An arginine on a strand of the archaeal 60S ribosomal protein L22 offers its backbone to this antibody Fv for hydrogen bonding. To one side lies a helix rich in acidic residues, met mainly by the light chain, and to the other a sheet surface met by the heavy chain. Everything said here about binding, structures and outcomes alike, comes from computation rather than measurement.

The target sequence is: MSENDTKELTIEVKDLSIEKEQHVDDLLRFLEEQLPQIEISRSGNEIGVVMPQQMSIRAIKLRIKKFLHRKNLTDKFRPISYKTANNQGYMIKEKRTLELTYY

The starting antibody is: VH: QVQLVQSGAEVKKPGASVKVSCKASGYIFTFDPMHWVRQAPGQGLEWMGEIQAKNDVANYNEKFKSRVTMTRDTSTSTVYMELSSLRSEDTAVYYCARDKYYNTMHLWGQGTTVTVSS VL: DIQMTQSPSSLSASVGDRVTITCRASQGIDHLLAWYQQKPGKAPKLLIYSASYQDTGVPSRFSGSGSGTDFTFTISSLQPEDIATYYCQQGFSLPLTFGQGTKLEIK

Structure prediction before any mutation:
């Protein structure tokens, strides 16, 4: 893959790692197996993804949701989109942190 | 396919400095840190430090922090390790290695032999 | 610094044997352990990361297990090309540290 044919995103995984460190490595392995066309790596509480320019970043989001479902984590976590000046991707956030309610 | 190609062997006198380069060829994922690991003859592996490929933040093994400097040049996809005030015990093969799985040396350069002798 | 102690320091085994190498950390490192193979004159090669995951292209006979302080690396059926020195390495905290190595020879 040449650098002009690719795009990058980041998956922020701090809340997931606080729940269980192993979940982050399991997610990385899952994405790598599910999406053989991407390059993926972990640095701290971030997972970096390089993917073909024509591939939708929503393919990543869908696989994160599938992972959370398989791990029975959908009650606790969901992926949310983010974009900064130099970065785009998803954060896997604890639902209680994002939902300020009187449950 | 990605390769890490290091600069050639060096022979130095005690007190000198050495600067080893590590150039990535092929596709580069700029997210990954680059580690430096050395191996003295007949000995095990010793981690010297790391530098983030994304920025210039480096973390050094305390053993070397006064003598080692790690830098990068993103325009040439090259990382450098400079070790100063060389001693005979610095004789070793010096490897660069690209992280992938968090503090894990996934892709290694071929190594650079540095010999320090009077 | 976290010290990593491998055992044995060397071993000799026959083709087809099951080979087991252990690695003990001086403190808990969760699952953040890697195993490397190094042949003479060559750079190390990553075999196992996160205690139990094989790197891409690594033969299935190589496996790892453990968490916390006690880790095991296994070659299920030793092949002639597996002659090498094997190292464990913790990725839990800086400085990153390696075990002393285990030299594996074929009888």

Heavy- and light-chain residues carry the prefixes H: and L:, target residues carry none, and numbering is sequential along each chain. At the start, H:K100 pairs its backbone with that of the arginine, R42, and forms a salt bridge with E32. Each mutant is built from, and compared with, the best design so far, called the template.

What happens when H:F29L in CDR-H1 is combined with H:Y102F in CDR-H3? The pair is predicted to impair binding severely. In the template, H:F29 rests on G48 and V50, and H:Y102 on R42 and G44. One swap removes a ring and the other a hydroxyl, but the mutant cannot be placed reliably, and neither can be singled out.

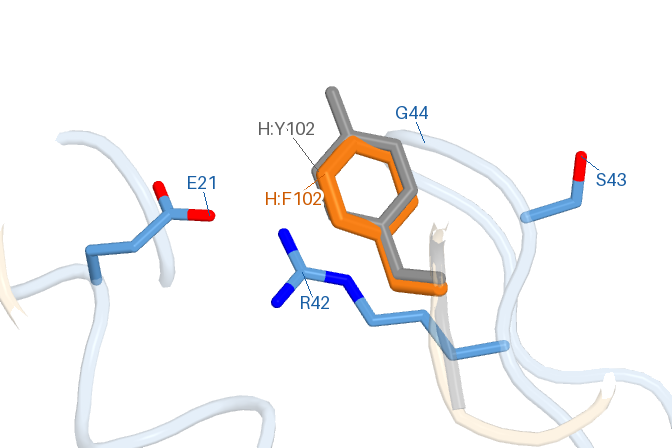
H:Y102F is laid onto the template's pose near R42, S43 and G44, with the old side chain gray, the new one orange and target residues blue. Here and below, any dashes link polar atoms that lie close in one sampled model; the description keeps to bonds found in a majority of the models.

How do two CDR-L2 swaps, L:S50R and L:Q54E, fare together? This mutant scores far below the template. L:S50 hydrogen-bonds to D25, and the backbone of L:Q54 to R29. The new charges look complementary to those partners, yet no dependable complex emerges. Arginine may be too bulky for the serine's place, though it is not tested alone.

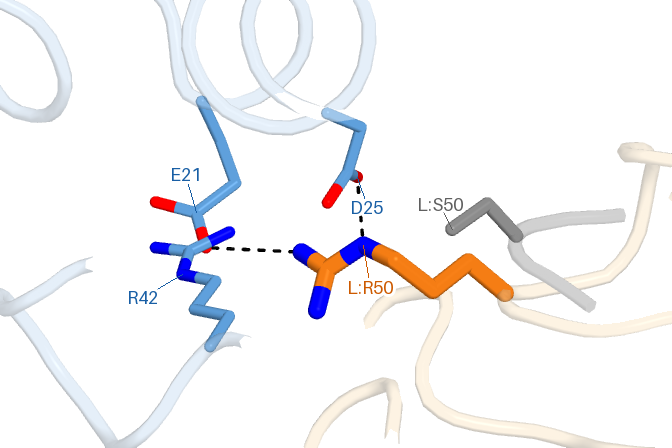
L:S50R is shown with E21, D25 and R42.

What does L:D30W do in CDR-L1? It is predicted to be strongly deleterious. The aspartate only grazes E21, and with tryptophan the antibody's position becomes uncertain. So slight a contact does not explain the loss; perhaps a large ring is hard to accommodate at this polar edge.

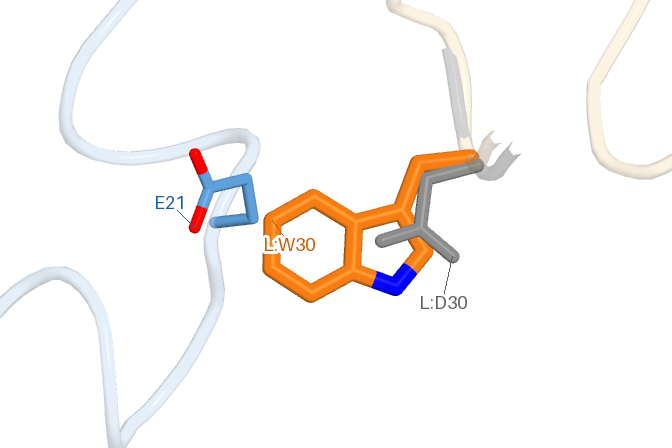
L:D30W is overlaid on the template's pose beside E21.

And what of H:T30Y in CDR-H1? The swap is predicted to improve binding, and the mutant becomes the template. The threonine hardly reaches E8, and the tyrosine has no consistent partner, although neighboring H:F31 gains contact with S41. The benefit may be indirect, through the way the loop sits.

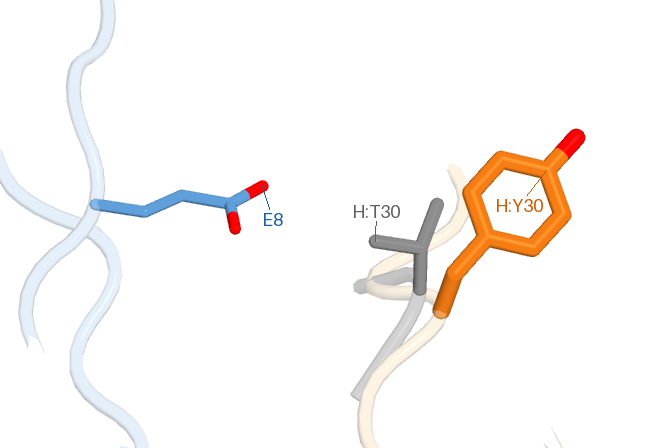
H:T30Y is shown beside E8.

Where does L:Y53L, in CDR-L2, leave the design? It scores far below the template. The tyrosine hydrogen-bonds to D26 and lies against D26 and R29, whereas leucine keeps only the R29 contact. Elsewhere, H:Y27 picks up M1 and H:F31 loses S41. Leucine has no polar group to offer D26, which is a likely cause of the drop.

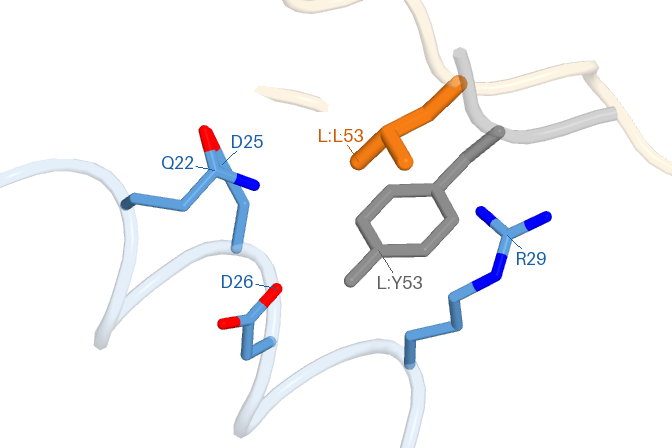
L:Y53L is shown with Q22, D25, D26 and R29.

What follows from changing the first CDR of both chains, with H:Y27T and L:L32D? Together they are predicted to impair binding greatly. H:Y27 sits against V50 and L:L32 brushes D25, while the mutant has no trustworthy placement. Lost aromatic packing, repulsion between the new aspartate and D25, or both could be responsible.

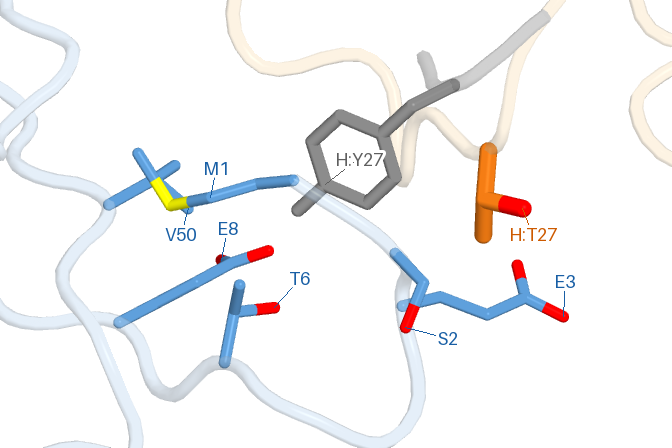
H:Y27T is overlaid on the template's pose near M1, E8 and V50.

How does CDR-H1 respond to H:I28S with H:P33I? The pair is predicted to be beneficial, and both swaps enter the template. H:I28 has no lasting contact, but H:S28 touches V50 and hydrogen-bonds to E39 through its backbone. H:I33 packs against S43, which the proline only skims. The antibody also shifts, so that H:F31 leaves S41, R42 and S43 and gains E8, V49 and V50. The loop seems to fit the sheet better, though the credit cannot be divided between the swaps.

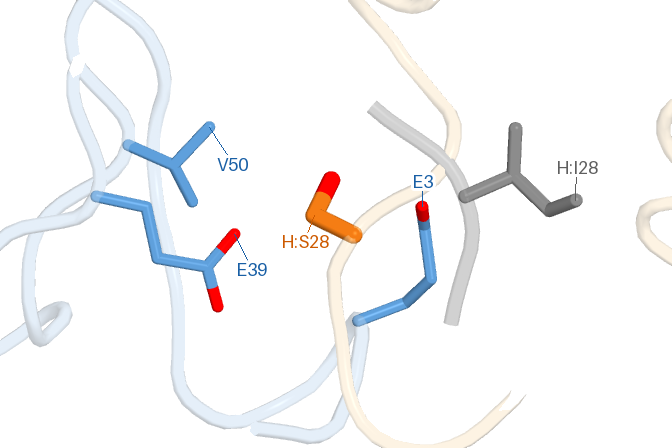
H:I28S is shown with E3, E39 and V50.

What is the effect of the framework swap L:Y49A? It is predicted to be highly deleterious. In this template the tyrosine makes only glancing contact with D25 and R29, yet the alanine mutant has no reliable pose. Those contacts alone do not account for this; the ring may support nearby loops.

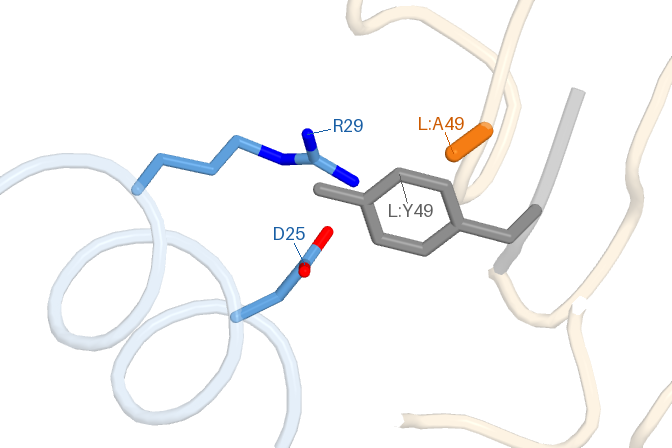
L:Y49A is shown with D25 and R29.

How does H:Y27N, in CDR-H1, compare with the template? The mutant scores far below it. H:Y27 now does little more than brush E39, but with asparagine the complex cannot be modelled with confidence. A role for the aromatic ring in shaping CDR-H1 would fit both this mutant and the earlier threonine.

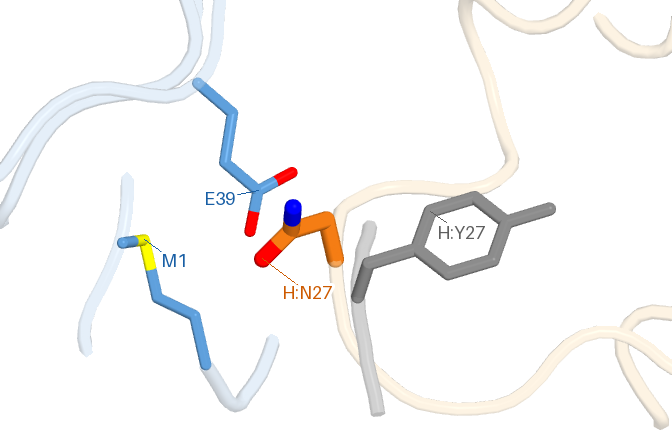
H:Y27N is overlaid on the template's pose near M1 and E39.

What comes of pairing H:D99S and H:Y101E in CDR-H3? The combination is predicted to impair binding sharply. H:D99 has no regular target partner, while H:Y101 lies against L28. The mutant's placement is uncertain. Glutamate is a poor match for a leucine surface, and the aspartate might help organize the loop, so either swap could contribute.

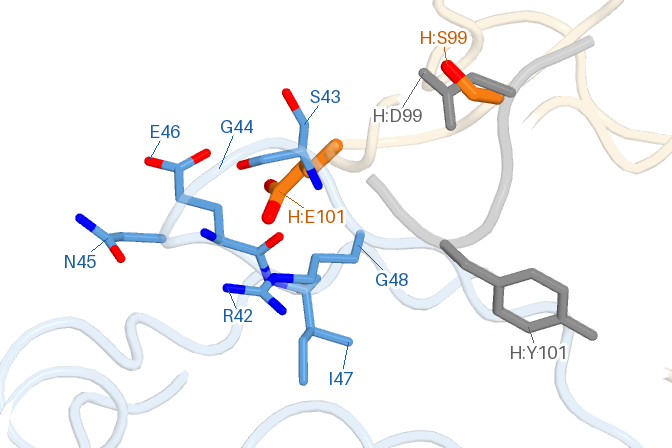
H:Y101E and H:D99S are overlaid on the template's pose beside the stretch from R42 to G48.

What if H:F31Y in CDR-H1 accompanies L:H31N in CDR-L1? The result scores far below the template. H:F31 covers E8, G48, V49 and V50, and L:H31 leans on Q22. With packing residues on both chains altered and no credible pose to inspect, this mutant cannot show which matters more.

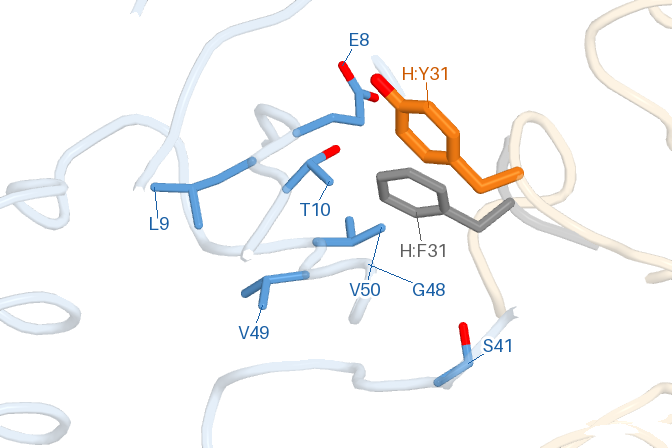
H:F31Y is overlaid on the template's pose near E8, T10, G48, V49 and V50.

How do H:Y27L and H:F31D fare within CDR-H1? They are predicted to be very deleterious together. H:Y27 is at the fringe of E39 and H:F31 lies on the patch around V50, while the mutant finds no convincing position. Aspartate would plausibly be costly against that largely nonpolar patch, but the simultaneous loss of H:Y27 clouds the inference.

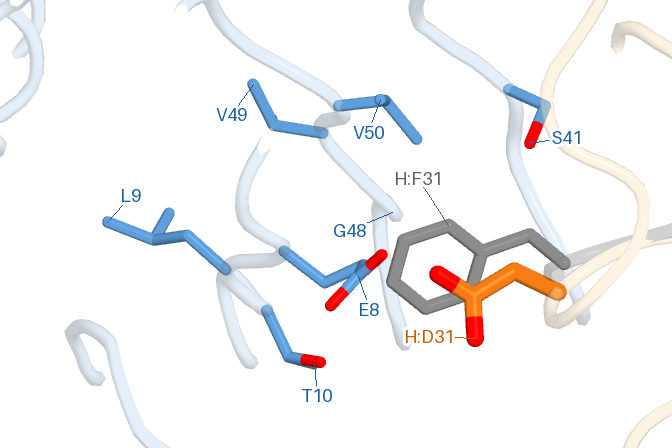
H:F31D is overlaid on the template's pose near E8, G48, V49 and V50.

What do L:L32R in CDR-L1 and L:Y53R in CDR-L2 do together? They are predicted to improve binding, and both are carried into the template. Where the leucine scarcely meets E21, L:R32 forms salt bridges with E21 and D25, although it also approaches the positive R42. L:Y53 hydrogen-bonds to D26 and the backbone of Q22 and packs along the helix; L:R53 instead rests on D25 and forms salt bridges with D25 and D26. Matching the helix's negative charge probably outweighs the lost packing and the repulsion, though neither arginine is tested separately.

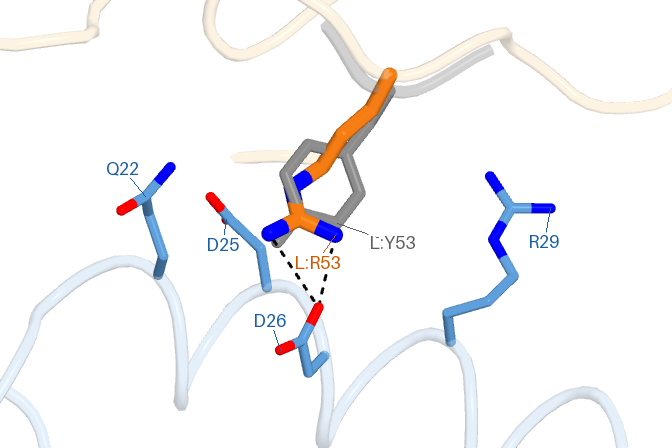
L:Y53R is shown with Q22, D25, D26 and R29.

Where does L:R32K, together with the framework swap L:Y49S, rank? It scores below the template. Lysine keeps the salt bridges to E21 and D25, but serine loses the tyrosine's hydrogen bond to R29. In addition, L:H31 leaves Q22, and L:R53 gives up D25 and comes near the like-charged R29. The contacts cast suspicion on the serine, without isolating it.

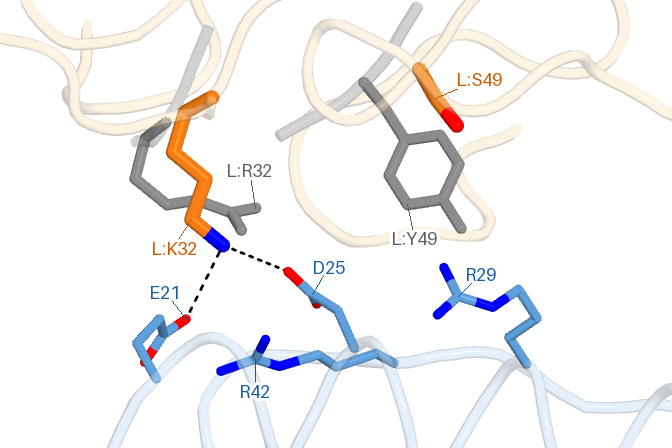
L:R32K and L:Y49S are shown with E21, D25, R29 and R42.

What does H:F31Y do by itself? The swap is predicted to impair binding. Tyrosine retains the packing on E8, G48, V49 and V50 and adds hydrogen bonds to T10 and the backbone of L9. Across the interface, however, L:R53 loses its packing and salt bridge with D25. The new bonds may not repay that loss, or the cost of taking a hydroxyl out of water.

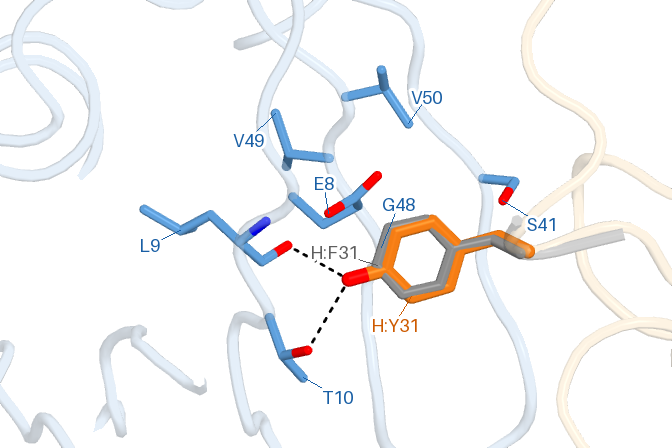
H:F31Y is shown with E8, L9, T10, G48, V49 and V50.

How does CDR-H3 take H:Y101K? The mutant scores far below the template. The tyrosine's contact with L28 gives way to a lysine that touches R42 and forms a salt bridge with E32, while H:K100 loses its own bridge to E32. The antibody shifts, H:Y102 comes off R42 and S43, and L:R53 nears R29. The lysine appears to take over its neighbor's partner at the expense of useful packing.

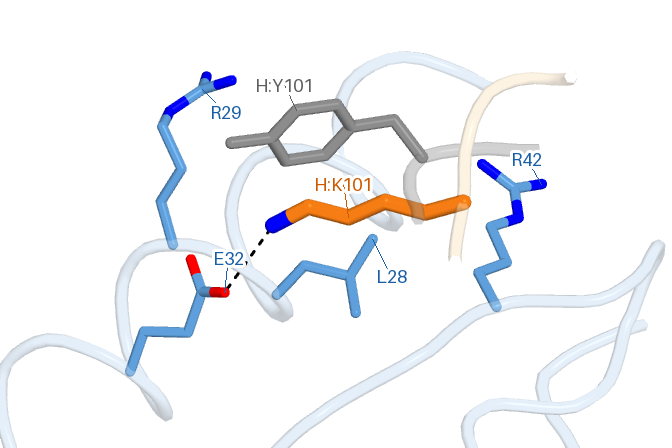
H:Y101K is shown with L28, R29, E32 and R42.

What happens with L:Y49E in the framework? It is predicted to be strongly deleterious. Tyrosine hydrogen-bonds to R29, whereas glutamate, despite its complementary charge, hardly reaches it. H:Y102 moves from S43 and G44 to D25, H:Y101 gains R42, and L:H31 loses Q22. Taken with the alanine and serine mutants, this suggests that the position needs tyrosine's reach and bulk.

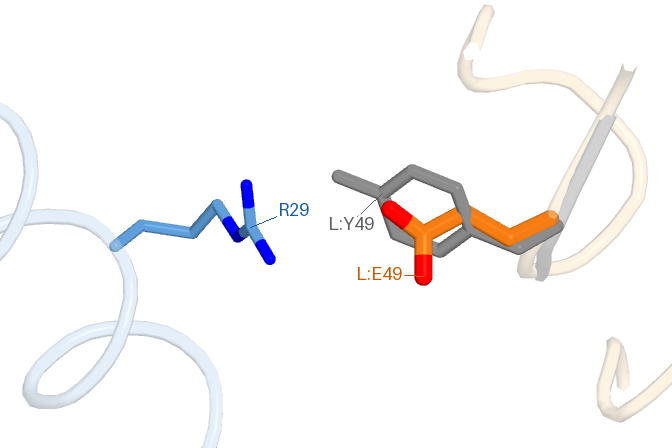
L:Y49E is shown beside R29, with the template laid onto the mutant's pose.

The best design overall carries H:I28S, H:T30Y, H:P33I, L:L32R and L:Y53R. It scores far above the starting antibody, and its interface is modelled with confidence.

Its sequence is: VH: QVQLVQSGAEVKKPGASVKVSCKASGYSFYFDIMHWVRQAPGQGLEWMGEIQAKNDVANYNEKFKSRVTMTRDTSTSTVYMELSSLRSEDTAVYYCARDKYYNTMHLWGQGTTVTVSS VL: DIQMTQSPSSLSASVGDRVTITCRASQGIDHRLAWYQQKPGKAPKLLIYSASRQDTGVPSRFSGSGSGTDFTFTISSLQPEDIATYYCQQGFSLPLTFGQGTKLEIK

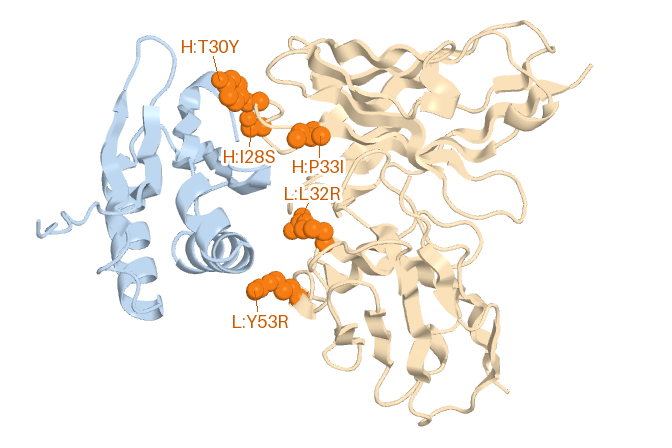
The whole final complex has the target in pale blue, the antibody in pale orange and the side chains that differ from the start as orange spheres.

Along the acidic helix, the predictions favor positive or hydrogen-bonding side chains: arginines at L:32 and L:53 for E21, D25 and D26, a small serine at L:50 for D25, and tyrosine at L:49 for R29, with L:H31 resting on Q22. In the middle, they favor H:K100 bridging to E32 and pairing with the R42 backbone, H:Y101 covering L28, and H:Y102 lying along R42 to G44. On the sheet, they favor phenylalanine at H:31 over E8 and G48 to V50, accompanied by H:S28 at E39 and V50, H:I33 at S43, and H:Y30, which in the final model rests on E8.

The predictions disfavor replacing the tyrosines at H:27 and L:49, even when their contacts look slight. They also argue against tryptophan at L:30, leucine at L:53, a more polar residue at H:31 and a charge at H:101. On this target, a new salt bridge or hydrogen bond is expected to help only when it outweighs the contacts it displaces.